# Side-chain swaps in a minibinder against a Gyd domain protein

The target is a Gyd domain protein from Halobacteria.

Target sequence: MPHQNEFTEYALLADIRTTDVQNPQELAAIWGPIRQECTDVGAEVTHSYAVLGEHDFLVLLDAPSRDVCFKASLIMERHGLDVQSMEVVPTEAFGELVEDL

Starting binder sequence: NNDANLPPRGRRRAEIERAERRLFRKLLLLLAAGITSVDELFEFLSSDTGIPERIVRQYVRAYLARAENLFEIFEALMN

Backbone model:
């Protein structure tokens, strides 16, 4: 079965750029615009989380290509975030391999 | 990351500055998430950063004193 039109899932880790964002209301207000602007370039934000640890936000994104994911990262950076993106693969595929051992 | 090329005092200063920036980022995040207990706020910040709570309190007070806008927001959330 051909899978020629599948979206790929990406994870984006973001940190607040405190030179640009300095109060909590500004930080809360960026997510509506981010979601809409991502949709406008062909990406779908499936989840967004505030996280503890090294980074500040985790965004899960469906995009048809790496180029579209890059546009989504630029959108987030435009709103005062420093972004690192990565393509992700569900660990359920790993579970199938382990069961064959 | 060029920290390894700094003299020992420069490396310590860079580490302190990174810890302060991380602390400020997490302070903004927790305030945006609606944390209203001062003790809970300091506990979360200490747990997240690994910095002892008494030092976190010192850093947060210093940041609030310099960031007039954040101090007003913090006071509004506590009241």

All structures and binding effects here are model predictions, and experiments might show something different.

## 1. L29I and D48V

With L29I and D48V, the binder is predicted to bind far better than the start, which cannot be placed reliably on the target. I29, in helix 1, now rests against target I16, D56 and F57, while V48, in helix 2, meets target L52. Removing a charge beside that leucine probably helps, and isoleucine may fit its site better, but neither swap is tested alone. This candidate becomes the running best.

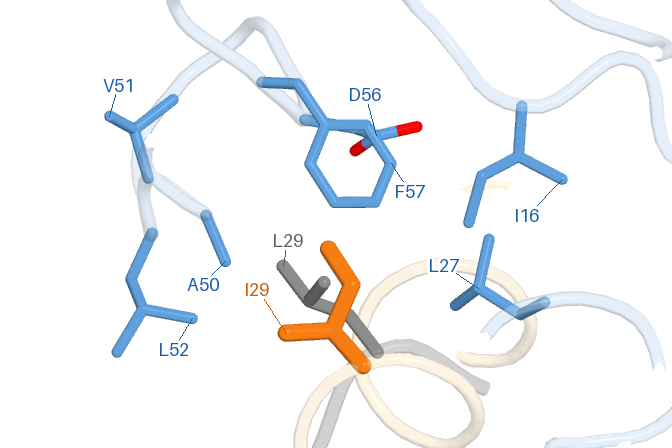
L29I near target I16, A50, V51, L52, D56 and F57, with the old side chain gray, the new one orange and target residues blue. Throughout, dashed lines are the polar contacts of just the one model drawn; a bond that most other predictions lack is treated as absent in the text.

## 2. R22K and A32I

Predicted affinity is far lower with R22K and A32I, both in helix 1. In the running best, R22 hydrogen-bonds to the backbone of target G53 and A32 lies against target P24; the candidate has no dependable binding mode. Lysine may not reproduce arginine's reach, or isoleucine may crowd the proline. Neither is kept.

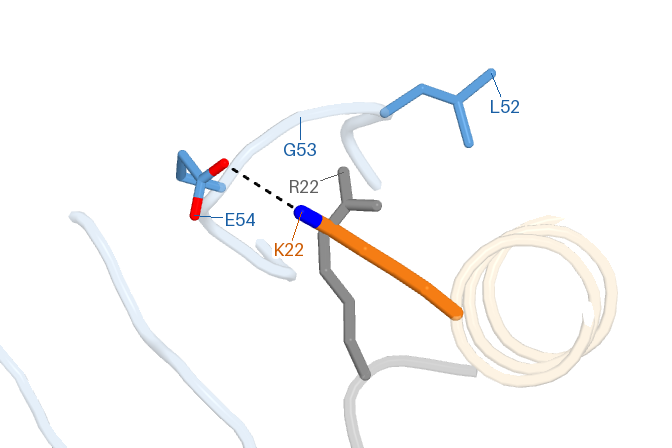
R22K beside target L52, G53 and E54.

## 3. R21D and F42T

The candidate carrying R21D and F42T is predicted to bind better and becomes the running best. In helix 1, R21 only grazes target T18, whereas D21 hydrogen-bonds to it. Binder R25, one turn away, trades a hydrogen bond to the backbone of target E54 for a salt bridge with target D15, so the aspartate may help orient it. Position 42, in helix 2, has no lasting target contact with either side chain, though it could contribute indirectly.

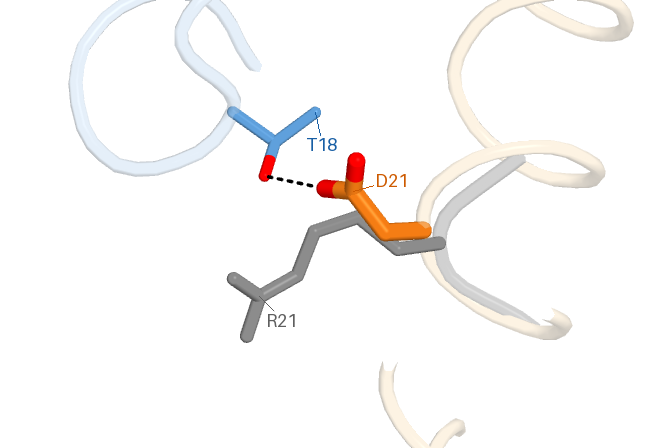
R21D beside target T18.

## 4. S37D and Q58R

S37D, in a loop, and Q58R, in helix 3, leave predicted affinity about the same. Neither position engages the target before or after, so the new charges probably face solvent. The running best stands.

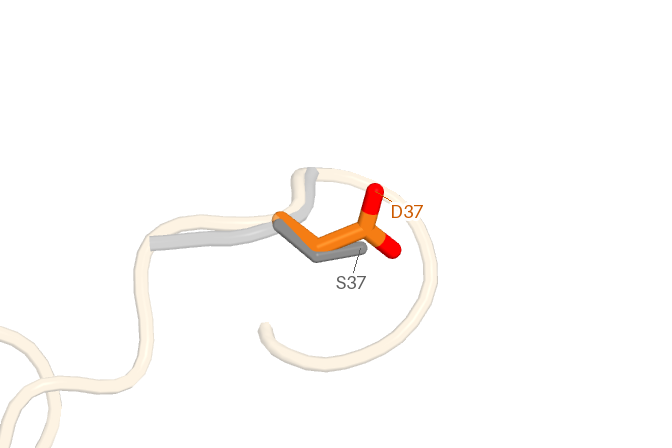
S37D, with no target residue near enough to draw.

## 5. I29W and A32F

Putting I29W and A32F into helix 1 gives a candidate predicted to bind much worse. W29 gives up isoleucine's packing against target I16, D56 and F57 for A50, V51 and L52, and hydrogen-bonds to the target backbone at V51 and D56. F32 meets target L27, A28 and A50 in place of P24, and binder K26 loses its packing against target L52. The rings find new partners, but apparently distort a fit that suits smaller side chains. Both are dropped.

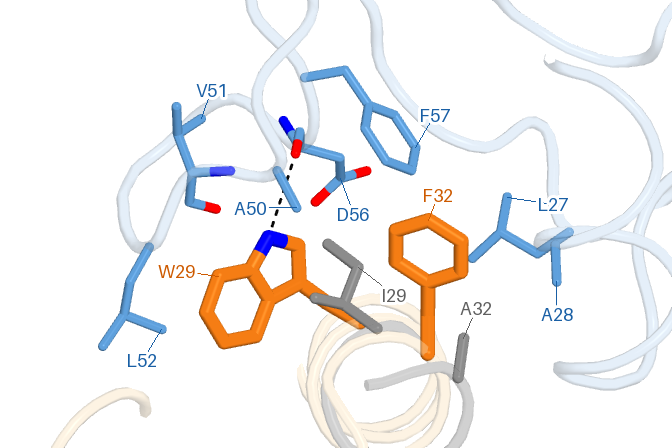
I29W and A32F among target L27, A28, A50, V51, L52, D56 and F57.

## 6. D21R and K26R

D21R and K26R together lower predicted affinity and are not carried forward. K26, in helix 1, hydrogen-bonds to the target backbone at V51, G53 and H55, lies along L52 and forms a salt bridge with D56. R26 retains only the L52 and G53 contacts, suggesting that this loop suits a compact ammonium group better than a flat guanidinium. R21 still hydrogen-bonds to target T18, and binder R22 gains a salt bridge with target E54, but the bridge from binder R25 to target D15 disappears. Either swap could be responsible for the decline.

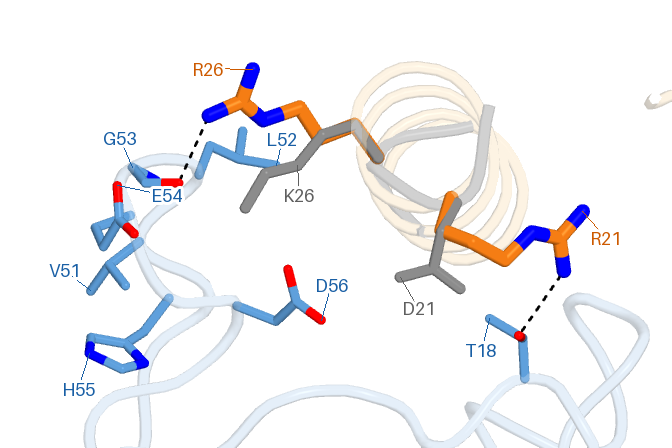
K26R and D21R with target T18 and the stretch from V51 to D56.

## 7. R25G and L28Y

The helix 1 pair R25G and L28Y is predicted to bind far worse, and no convincing complex emerges. In the running best, R25 forms salt bridges with target D15 and D56 and leans on I16, T18 and D56, while L28 nestles among target I16, V21, Q22 and N23. Glycine removes the arginine side chain and may loosen the helix, and tyrosine may be too large for the leucine's site. Both are discarded.

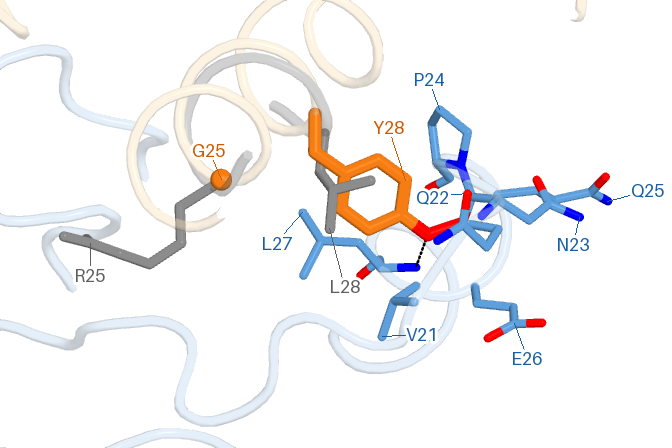
L28Y and R25G with the target segment from V21 to L27.

## 8. K26F and L31I

Predicted affinity falls sharply with K26F and L31I in helix 1, so the running best is unchanged. F26 touches target L52 and G53 but cannot supply lysine's hydrogen bonds or salt bridge, and binder R25 loses its bridge to target D15. I31 meets target P24, as leucine does. Added packing, from binder L28 to target P24 and binder I29 to target L52, does not compensate. Losing the lysine's polar network is the likelier cause, although the swaps are not separated.

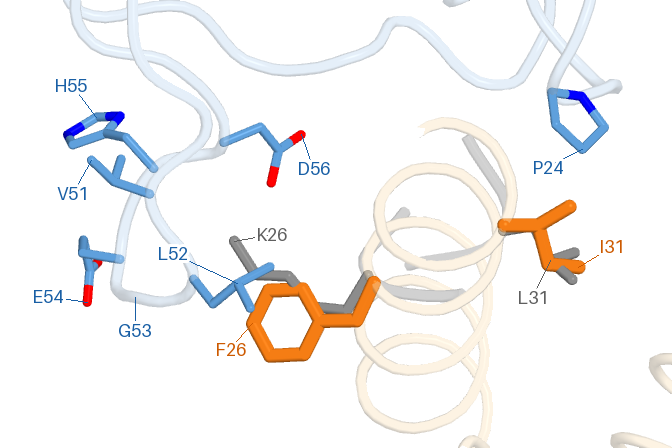
K26F and L31I with target P24 and the stretch from V51 to D56.

## 9. I29R and Y63T

Combining I29R with Y63T makes predicted binding far worse and leaves the binder's placement uncertain. Arginine brings a long, charged side chain to where I29 meets target I16, D56 and F57, probably a poor match for the two hydrophobic residues despite the nearby aspartate. Y63, in helix 3, only brushes target Q22, N23 and P24, though replacing it might also disturb the binder's fold. Neither swap survives.

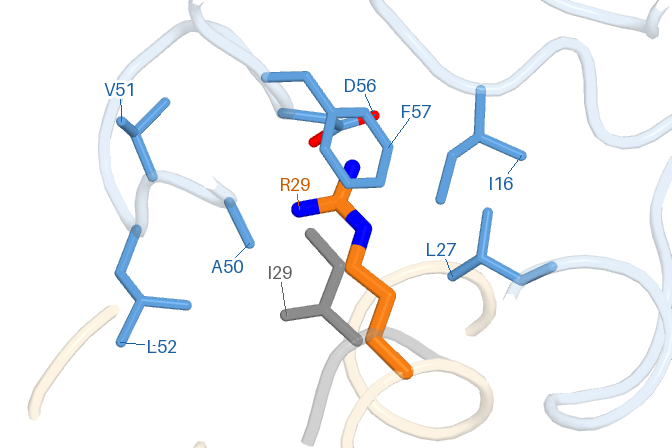
I29R laid onto the earlier design's pose, near target I16, L27, A50, V51, L52, D56 and F57.

## 10. R25K and L28Y

With R25K and L28Y, predicted affinity is much lower. K25 preserves the packing against target I16, T18 and D56 but loses the salt bridges, so positive charge alone seems insufficient here. Y28 leaves target I16 and V21, lying along Q22, N23 and P24 and hydrogen-bonding to the Q22 backbone. Binder D21 also loses its hydrogen bond to target T18, and binder F24 its contact with target Q22. The candidate is set aside.

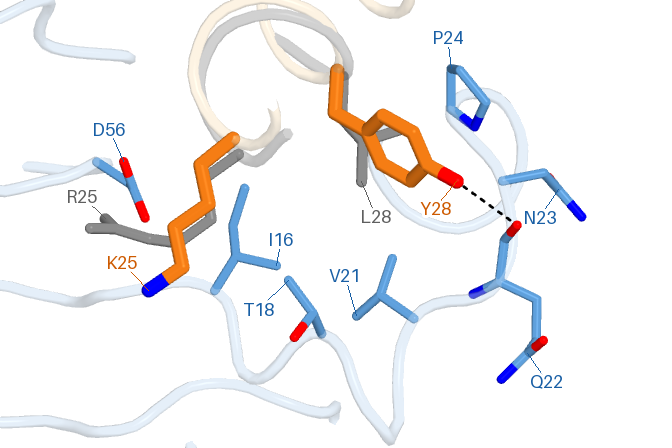
L28Y and R25K with target I16, T18, V21 to P24, and D56.

## 11. S37D and R66G

The loop swaps S37D and R66G make no appreciable difference to predicted binding. Neither the old nor the new residues make sustained contact with the target, which fits that indifference. They are not retained.

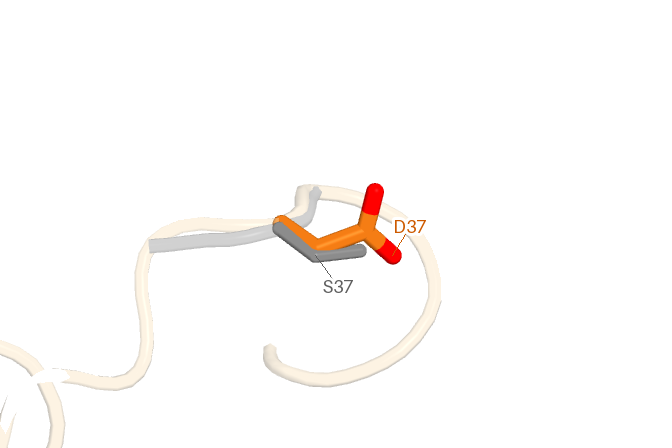
S37D, with no target residue within drawing range.

## 12. F44M

On its own, F44M is predicted to bind better, and this candidate takes over as the running best. Neither phenylalanine nor methionine at this helix 2 position contacts the target consistently, so the contacts do not explain the gain. The more flexible methionine might let the binder's helices settle differently, but that is conjecture.

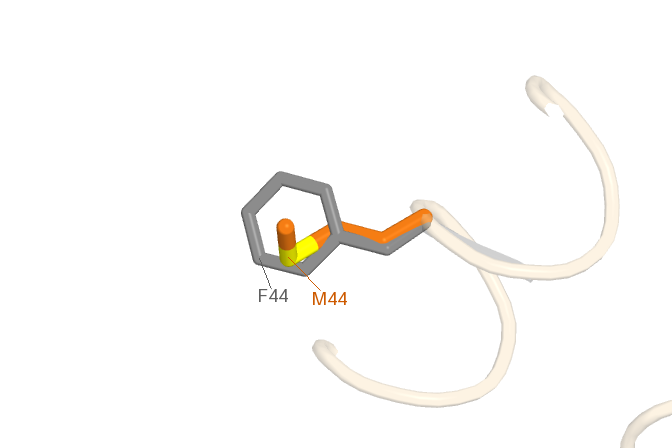
F44M, with no target residue close enough to show.

## 13. L6F and S37D

Predicted affinity is essentially unchanged by L6F and S37D. Both loop positions stay out of the interface, so the added ring and charge have no evident partner on the target. The running best remains.

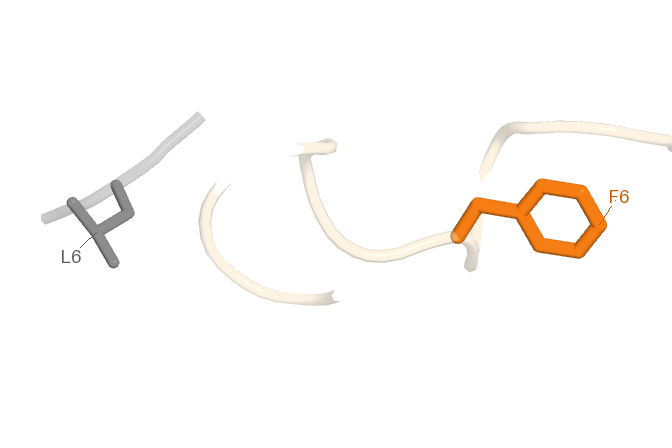
L6F, with the old binder laid onto the new pose and no target residue near enough to draw.

## 14. L28Y and Y63W

The candidate with L28Y and Y63W is predicted to bind far worse and is dropped. Where L28 contacts target I16, Q22 and N23, Y28 keeps only I16, and W63 loses tyrosine's faint touch on target Q22 to P24. Binder F24 comes away from target T18 and Q22, and binder I29 from target F57, as though the added bulk displaces helix 1.

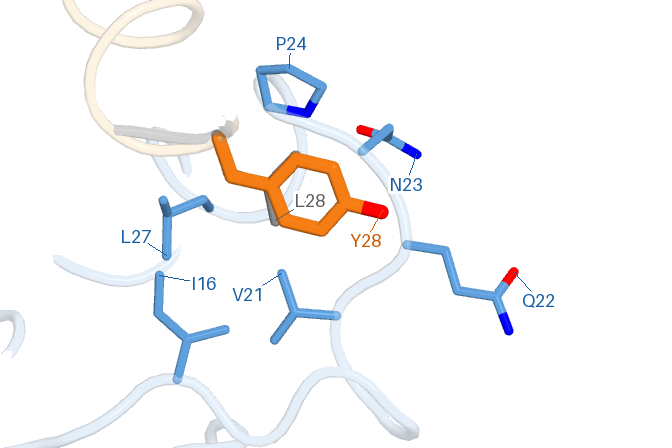
L28Y beside target I16, V21 to P24, and L27.

## 15. L28Y

L28Y alone gives far lower predicted affinity. The tyrosine lies along target V21 to P24 and hydrogen-bonds to the backbone of Q22 and N23, but gives up leucine's contact with target I16. Binder R22 loses its hydrogen bond to target G53, while binder F24 and I29 lose target Q22 and F57, respectively. This swap is thus sufficient for a large loss, plausibly by unseating the helix, and probably contributes in candidates 7, 10 and 14. Leucine stays.

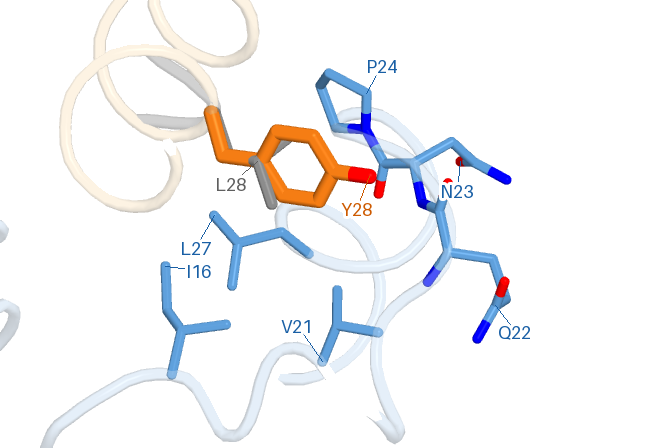
L28Y with target I16, V21, Q22, N23, P24 and L27.

## 16. L28T and A32R

Binding is predicted to be much worse with L28T and A32R, and no reliable complex is found. Threonine is probably too short and polar to replace leucine against target I16, Q22 and N23, while arginine may not fit where alanine meets target P24. Their effects cannot be separated, and neither is adopted.

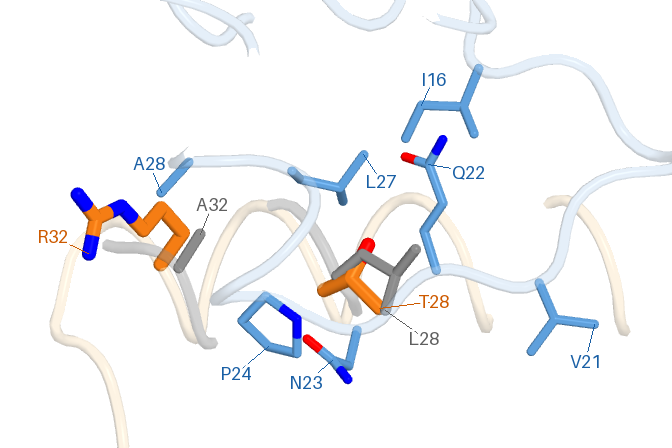
L28T and A32R near target I16, V21 to P24, L27 and A28.

## The final design and what the target wants

The best design overall is candidate 12, which carries R21D, L29I, F42T, F44M and D48V and is predicted to bind far better than the start.

Final binder sequence: NNDANLPPRGRRRAEIERAEDRLFRKLLILLAAGITSVDELTEMLSSVTGIPERIVRQYVRAYLARAENLFEIFEALMN

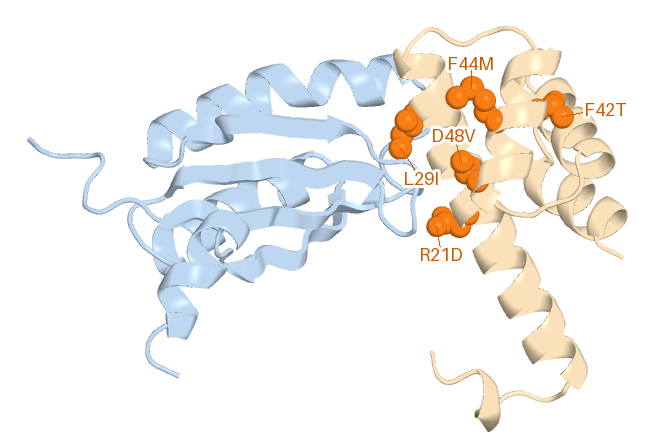
The whole final complex, with the target pale blue, the binder pale orange and side chains that differ from the start as orange spheres.

The predictions favor an interface carried by binder helix 1, with specific basic side chains: arginine at 25 for target D15 and D56, and lysine at 26 for target D56 and the backbone of the V51 to H55 loop. Candidates that exchange one basic residue for the other fare worse, though each carries a second swap. Binder D21 and R22 add hydrogen bonds to target T18 and G53, respectively.

Beside these polar contacts, the predictions favor modestly sized aliphatic residues: L28 against target I16, Q22 and N23, I29 against target I16, D56 and F57, and a small A32 against target P24. Binder L31 also meets that proline, F24 covers target T18 and Q22, and L30 and V48 contact target L52. Away from the interface, methionine is preferred to phenylalanine at binder position 44, while the swaps tried at 6, 37, 58 and 66 matter little.

The clearest thing to avoid is tyrosine at binder position 28. Paired swaps also argue against bulk or charge at 29 and 32, glycine at 25 and an aromatic ring at 26. In these models, a larger side chain often makes new contacts while costing its neighbors theirs.